User: How can a small helical binder cover a surface where oily side chains lie among charged and polar ones? The target is an OmpA-like domain-containing protein from Vibrionaceae, possibly just one domain of it.

Target: MVKLSSLLLIMLVSGCTTWPTSGDNPYSEPDVDQWHELEHHDFELQLLATRGAKLCLPGQYMKLANLHDKAGQEHKAGFTDDADITLLEYQTQFAKIQRQMDWLEHHTECLDTRYSEIQLRDQFLLLMRVDNQFAFNRAKLLPDYQNALRRAASILKRQDHWQLELTGHTDTIGTEQSNYQLGMRRADTVRRFLIEQGVDSHQIAIFSAGERESYEDPNSRTERLSNRKVEARVLVDHHTRAPHRVYSLSDWHAVKEQLSPGSL

Starting binder: MSVEETAELAEIVSEEQNEFLAKGSKATKEEEEKMVAILIEFGRILLENIEKNPESKELLRILDEFLKGAEKAFDLLEKNH

Predicted structure:
Amino acid sequence: MVKLSSLLLIMLVSGCTTWPTSGDNPYSEPDVDQWHELEHHDFELQLLATRGAKLCLPGQYMKLANLHDKAGQEHKAGFTDDADITLLEYQTQFAKIQRQMDWLEHHTECLDTRYSEIQLRDQFLLLMRVDNQFAFNRAKLLPDYQNALRRAASILKRQDHWQLELTGHTDTIGTEQSNYQLGMRRADTVRRFLIEQGVDSHQIAIFSAGERESYEDPNSRTERLSNRKVEARVLVDHHTRAPHRVYSLSDWHAVKEQLSPGSL
Amino acid sequence: MSVEETAELAEIVSEEQNEFLAKGSKATKEEEEKMVAILIEFGRILLENIEKNPESKELLRILDEFLKGAEKAFDLLEKNH
């Protein structure tokens, strides 16, 4: 059995950013590497959902979510080897479902343009919020964030009407001017990386908040997030469209009639 | 929709999946569009029925068989494009 050890090791070195607390079983000490793997996969499930997988590939999404839940239960029970086996199947199915979603996006109208754009924006912003972006007092991108930024860039390249605002933040350690400059360097490092991935430089503006805005935003995400981050905001031209279409049994009857007219 | 009605529809879906796979690269655009519609719509029907009957072994079996056929159908769709 092979673990995803190198990526998980980097995540462990990077952090104490979000350790979920469980009071349910104080005598169960979970494998920390496997716990991080489960959290990463939960994030992947959220991304699939924001792409519209629940709408266009609901059975496949259900199977994937069930595999994740099974691995989580095996992990909590201390059955680490069983959880590793379940996670290998999860990874295989996840790759397949991503390819199926890619195909559906390019060849079908299952995700209409307006609904898909909202989902793409949410997916993009979720990728930009990946934890462990920078080490202490550094502006160098950590590997997990680089991977997230590659995926974010692939979305942004196809959305030439989006304007991206990047705001760099820092911890409260150091002077306000030094923190402002570090925030700007972090934002610029992210901008340069996105441009290297093919994003138009005219789509990106950078700013720095330094340390000051980390305590004034009442959003719960800000209270839980490391201030060693670049925050993203997307401005888009709003497209007005008809309400989102939800496929149903009655819709299928109409599709069957359209695709099989000789059935009498 | 009852579990029995879902099982009957699943047999139709299985036949359509097998016919599509047998055509392979010779499948027409119209046949590909029909298969895509089936893959989306039956997936939704199954999800709705499983939510209503989450412990049904029959619905879970149907889902497993559907997803096996769906995987092959998507592999062919990807190959043809």

Reply: It has to bury nonpolar surface while leaving polar groups a partner or access to water. This binder has three helices and meets the target mainly through the second and third. All structures and outcomes here are computed predictions, untested by experiment. Each design is compared with the incumbent, the best binder so far.

User: What does E to Q at position 71 of the binder do?

Reply: Predicted binding is greatly reduced. In the third helix, E71 lies against target K96 and forms a salt bridge with it. Glutamine is similar in size but neutral, and with it the binder cannot be placed reliably. Losing the charge pair may be the cause in this sequence, though that need not hold in other settings.

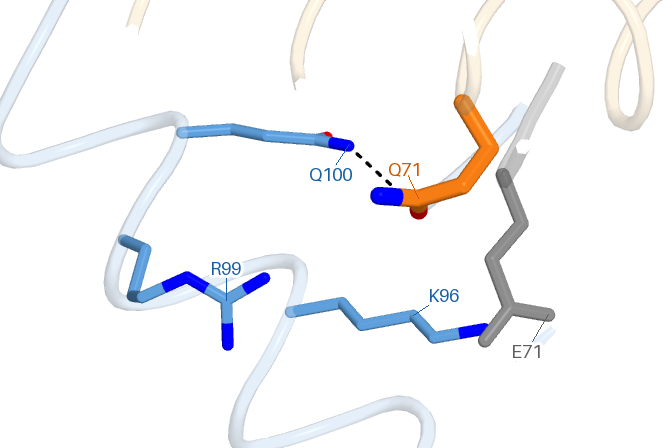
E to Q at position 71 near target K96, R99 and Q100, with the old side chain gray, the new one orange and target residues blue. These views use one predicted model apiece and draw its polar contacts as dashes; the text counts only contacts that most of the models share.

User: And G to Y at position 43?

Reply: This design ranks lower. G43, in the second helix, only grazes target P58, whereas the tyrosine meets target L259 with the binder docked differently. A large ring probably does not fit where glycine allows a close approach.

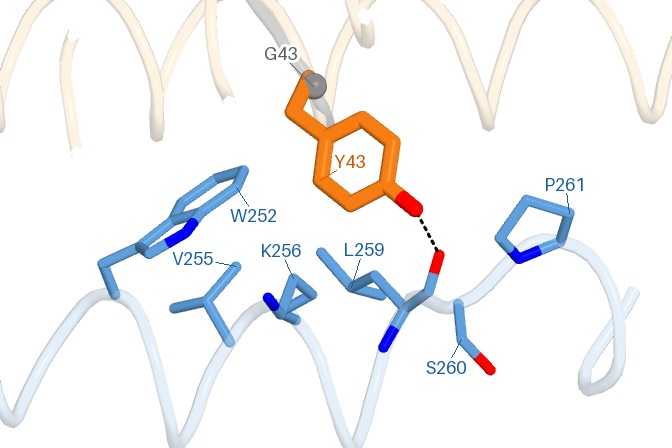
G to Y at position 43 near target W252, V255 and L259, with the old binder laid onto the new pose.

User: What about K to T at position 34?

Reply: It is predicted to bind far worse. K34 in the second helix rests on target L259, while the shorter threonine just brushes target D251. The binder shifts, and its L9 and I50 lose contact with target W252 and M62, respectively. Those wider losses may contribute, as may threonine's modest ability to support a helix.

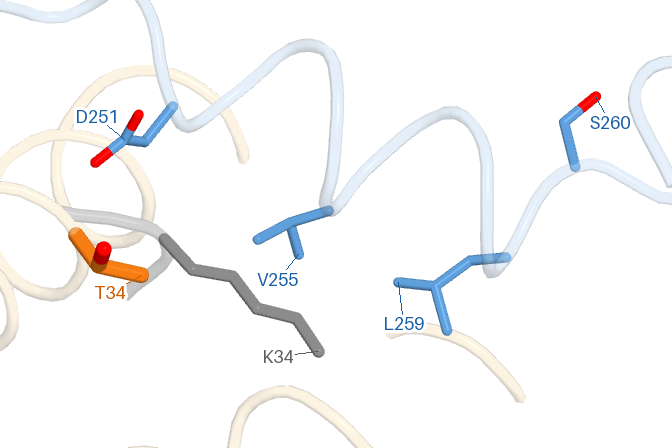
K to T at position 34, with target D251, V255 and L259.

User: Suppose R to L at position 44 comes with A to M at position 70?

Reply: The pair ranks far lower. Binder R44 lies against target L55 and hydrogen bonds to its backbone, which a leucine side chain cannot do. Binder A70 scarcely reaches target Q60, and methionine adds bulk there. No dependable arrangement emerges for the complex, and either replacement could be responsible.

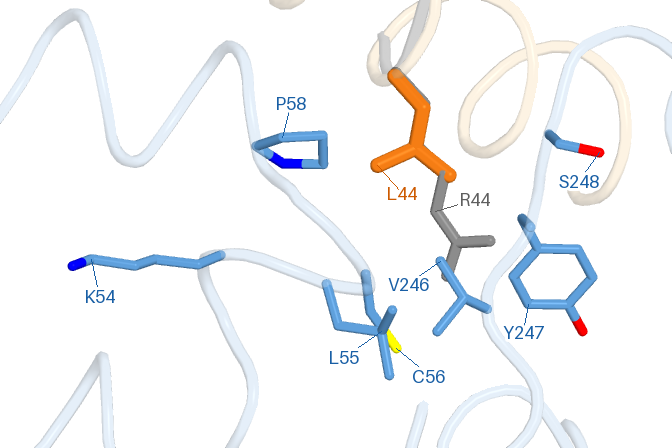
R to L at position 44 near target L55, C56 and P58, with the variant laid onto the earlier design's pose.

User: How about L to I at position 39 with E to D at position 71?

Reply: Predicted binding is improved, and both replacements pass into the new incumbent. In the second helix, L39 has no lasting contact, and I39 only skims target Q60. Binder D71 keeps the packing and salt bridge with target K96 and adds a hydrogen bond to target Q100 as the pose shifts. The shorter acid may sit well between these two partners, but its effect cannot be separated from the isoleucine's.

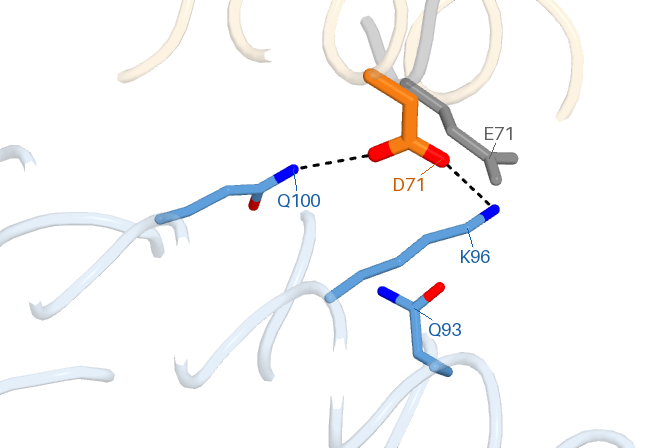
E to D at position 71, with target Q93, K96 and Q100.

User: What does G to H at position 43 do?

Reply: It sharply reduces predicted binding. Glycine lightly touches target P58 and G59, while histidine packs against both and hydrogen bonds to target Q60. However, binder I50 comes off target M62, and binder E78 off target W103. As with tyrosine, bulk here seems to disturb the wider fit, even when it makes local contacts.

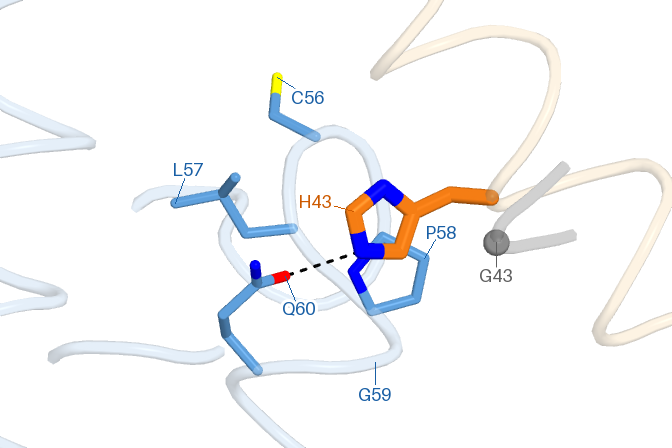
G to H at position 43, with target P58, G59 and Q60.

User: And I to D at position 12 with D to T at position 71?

Reply: This design ranks far below the incumbent. I12, in the first helix, rests against target Q258, and binder D71 engages target K96 and Q100. The replacements put a charge in place of a nonpolar side chain and remove the acid from a salt bridge. The variant has no trustworthy placement, so its contacts cannot show which matters more.

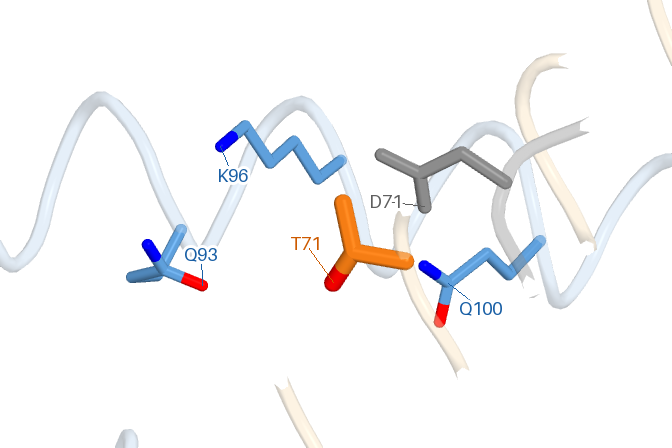
D to T at position 71, with target Q93, K96 and Q100.

User: What about L to T at position 47?

Reply: It is predicted to bind better and becomes the incumbent. L47 in the second helix contacts target M62, while T47 lies against both M62 and P58 of the target. The smaller side chain, which still offers a methyl group, plausibly nestles more easily against this nonpolar patch.

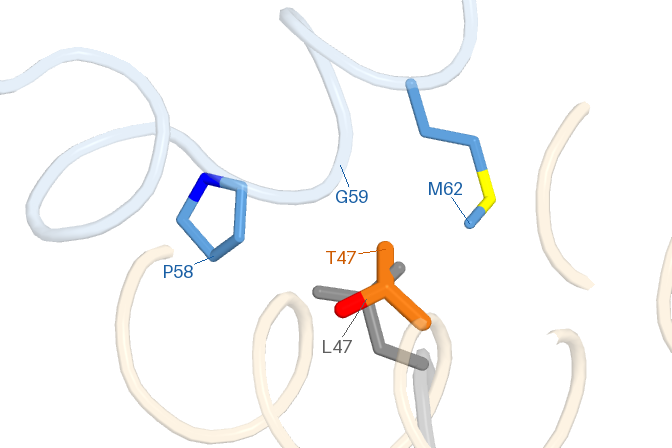
L to T at position 47, with target P58, G59 and M62.

User: How do E to V at position 41 and D to A at position 71 fare together?

Reply: Predicted binding is essentially unchanged, so the incumbent stays. In the second helix, E41 rests on target S248 and L249, whereas valine meets target V255, K256 and L259. Alanine gives up the salt bridge and hydrogen bond, only grazing target K96 and Q100. Binder R44 gains packing against target L55 and P58 and a hydrogen bond to the L55 backbone, while binder L77 loses its backbone hydrogen bond to target W103. Gains may offset losses, and the acid at position 71 is evidently dispensable in this combination.

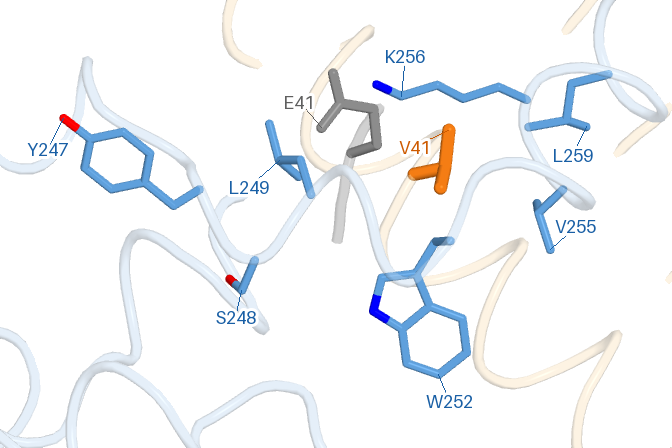
E to V at position 41, with target S248, L249, V255, K256 and L259.

User: And I to Q at position 12?

Reply: It ranks about level and is not kept. In this incumbent, I12 has no persistent contact, and glutamine scarcely reaches target Q258. The binder shifts and its D75 gains a salt bridge with target R99, without a net benefit. Position 12 seems peripheral in this arrangement.

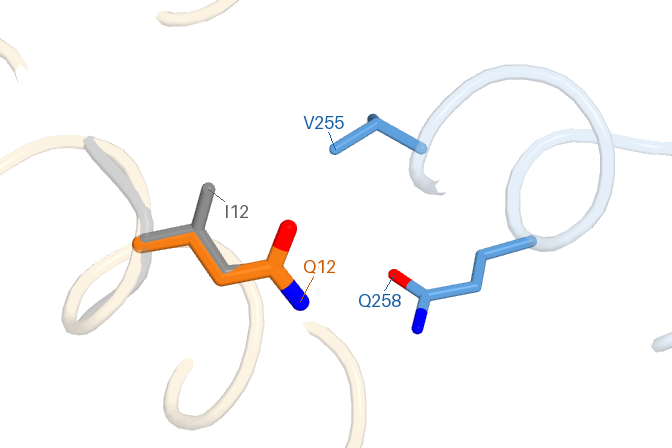
I to Q at position 12 near target V255 and Q258, with the old binder laid onto the new pose.

User: What does E to Y at position 48 do?

Reply: It leaves predicted binding much the same. Neither side chain at this second-helix position holds on to the target, which may explain why an acid and an aromatic ring are interchangeable. Binder R44 picks up contacts with target L55 and P58, including the backbone hydrogen bond, but the incumbent stands.

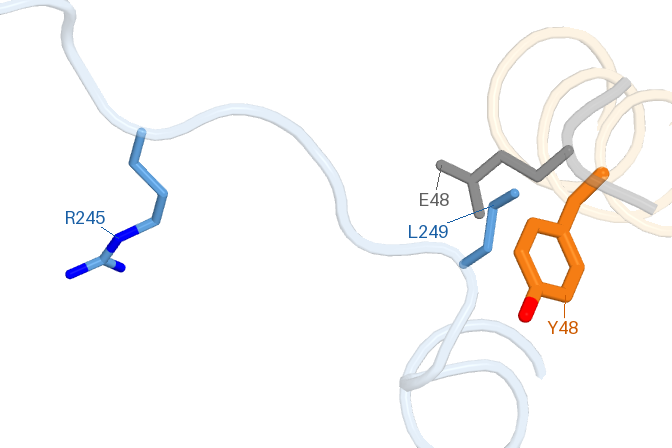
E to Y at position 48, with target R245 and L249.

User: Suppose I to V at position 40 comes with L to F at position 67?

Reply: That design is predicted to bind much worse. Isoleucine and valine at position 40 both touch target C56. In the third helix, L67 covers target G59, Q60 and K63, while phenylalanine keeps the latter two and trades G59 for target Q93. Binder L9 and F42 also gain contacts with target K256 and W252, respectively. The ring may fit poorly, or valine may fill its space less well, but neither replacement is examined alone.

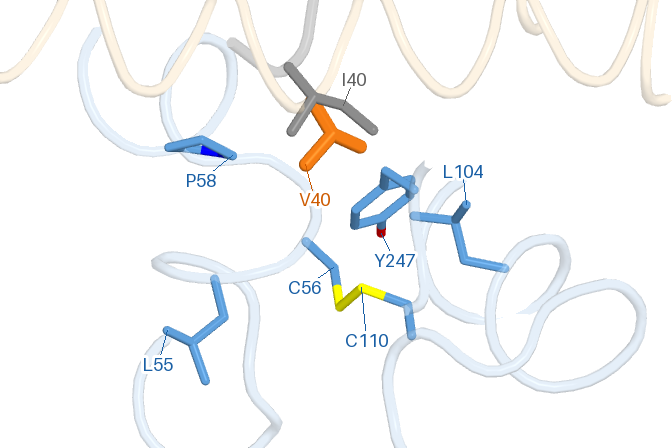
I to V at position 40, with target C56, L104 and C110.

User: How about A to Q at position 37 with F to V at position 74?

Reply: Predicted binding is reduced. A37 in the second helix sits against target W252 and V255, whereas glutamine meets target Y247. F74 in the third spans target L57, Q100 and L104, and valine reaches only Q100. Binder L77 also loses its hydrogen bond to target W103, although binder V36 gains target T108 and binder D75 and E78 make new contacts with target R99. Uncovering the two leucines is a plausible cost, but the glutamine could contribute too.

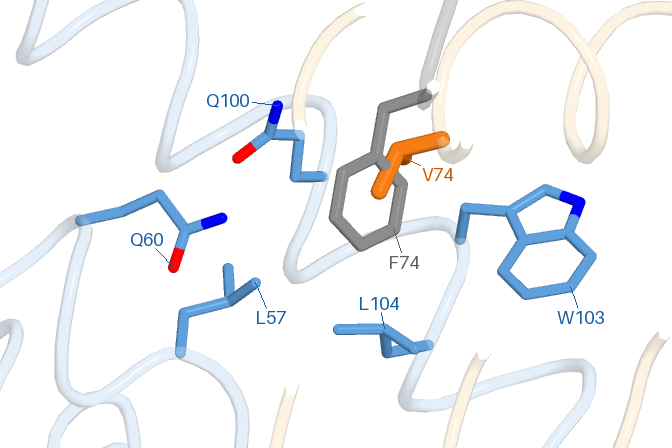
F to V at position 74, with target L57, Q100, W103 and L104.

User: And E to Y at position 41?

Reply: The ranking hardly moves. Tyrosine leans on target W252 instead of glutamate's partners, target S248 and L249. The pose shifts, and binder R44 again engages target L55 and P58. This looks like an even exchange of contacts, and the incumbent remains.

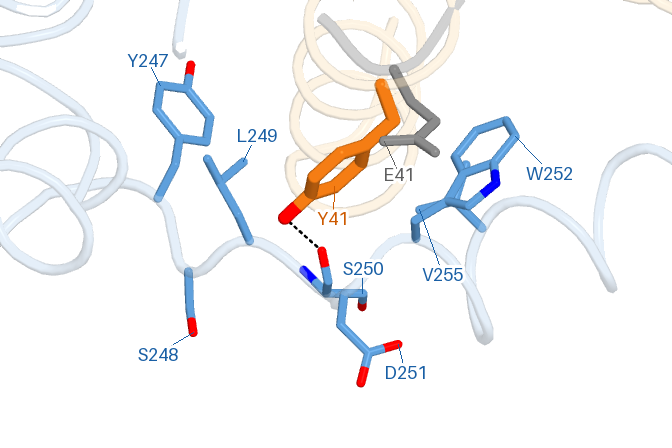
E to Y at position 41, with target S248, L249 and W252.

User: What about E to R at position 41?

Reply: Predicted binding is again about unchanged, and the replacement is not kept. Arginine gives up target S248 and L249 without finding a steady partner, while the binder shifts and its R44 hydrogen bonds to the backbone of target L55. Tolerance of a reversed charge suggests that little depends on this side chain.

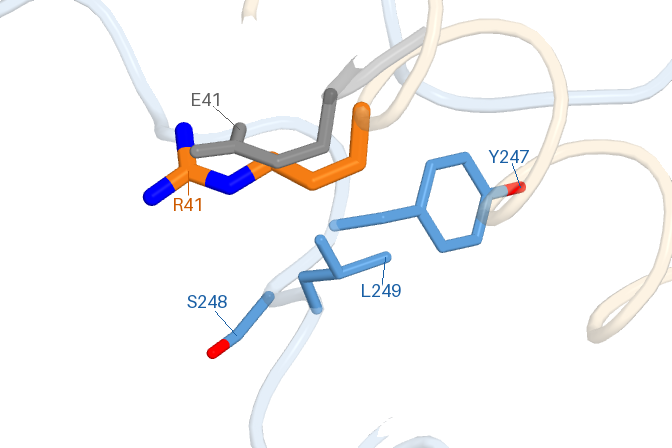
E to R at position 41, with target Y247, S248 and L249.

User: What happens with E to K at position 33 and K to E at position 34?

Reply: The design ranks alongside the incumbent without displacing it. Binder E33 brushes target W252, and binder K34 packs against and hydrogen bonds to target Q258. After the swap, neither position keeps a contact. The binder shifts, its I40 leaving target C56 and its E41 leaving target L249. The contacts do not explain why this is tolerated when threonine at position 34 is so costly in the starting binder.

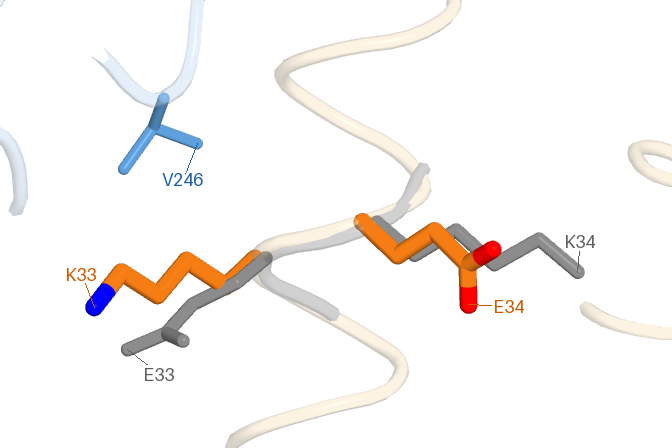
K to E at position 34 and E to K at position 33 near target V246, with the old binder laid onto the new pose.

User: Which design ranks highest overall?

Reply: It is the one with L to I at position 39, L to T at position 47 and E to D at position 71. It is predicted to bind far better than the start, and its interface is modelled with confidence.

Its sequence: MSVEETAELAEIVSEEQNEFLAKGSKATKEEEEKMVAIIIEFGRILTENIEKNPESKELLRILDEFLKGADKAFDLLEKNH

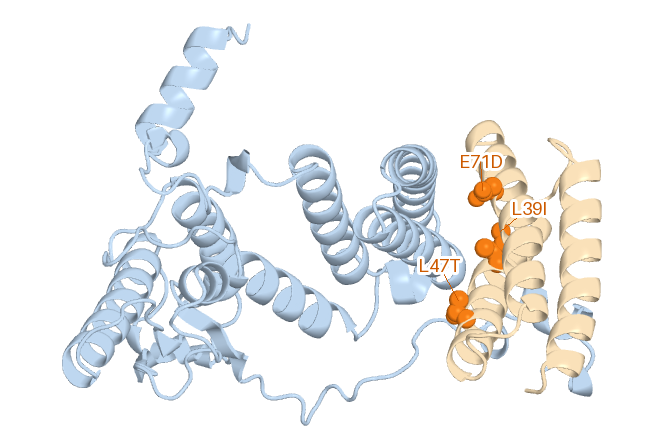
The whole final complex, with the target pale blue, the binder pale orange and the side chains that differ from the start as orange spheres.

User: So what does this target want from a binder?

Reply: The predictions favor close nonpolar packing by the second and third helices, bordered by acids. Binder T47, I50 and L63 gather around target M62, with compact threonine preferred to leucine at position 47. Binder V36, L77 and H81 cover target W103. Binder F74 spans target L57 and L104, binder L67 lies across target G59, Q60 and K63, and binder A37 and I40 meet target W252 and C56, respectively. These four side chains seem worth keeping, though the evidence comes from paired replacements.

Binder D64, D71 and E78 pair with target K63, K96 and R99, in that order. Aspartate is the best-supported choice at position 71, although alanine is tolerated alongside valine at position 41. Binder positions 41 and 48 accept quite different side chains.

The predictions argue against bulk in place of binder G43 and, in the starting sequence, against threonine at position 34 or glutamine at position 71. They also disfavor leucine at 44 with methionine at 70, and aspartate at 12 with threonine at 71. Overall, they favor keeping both helices seated over adding any single contact.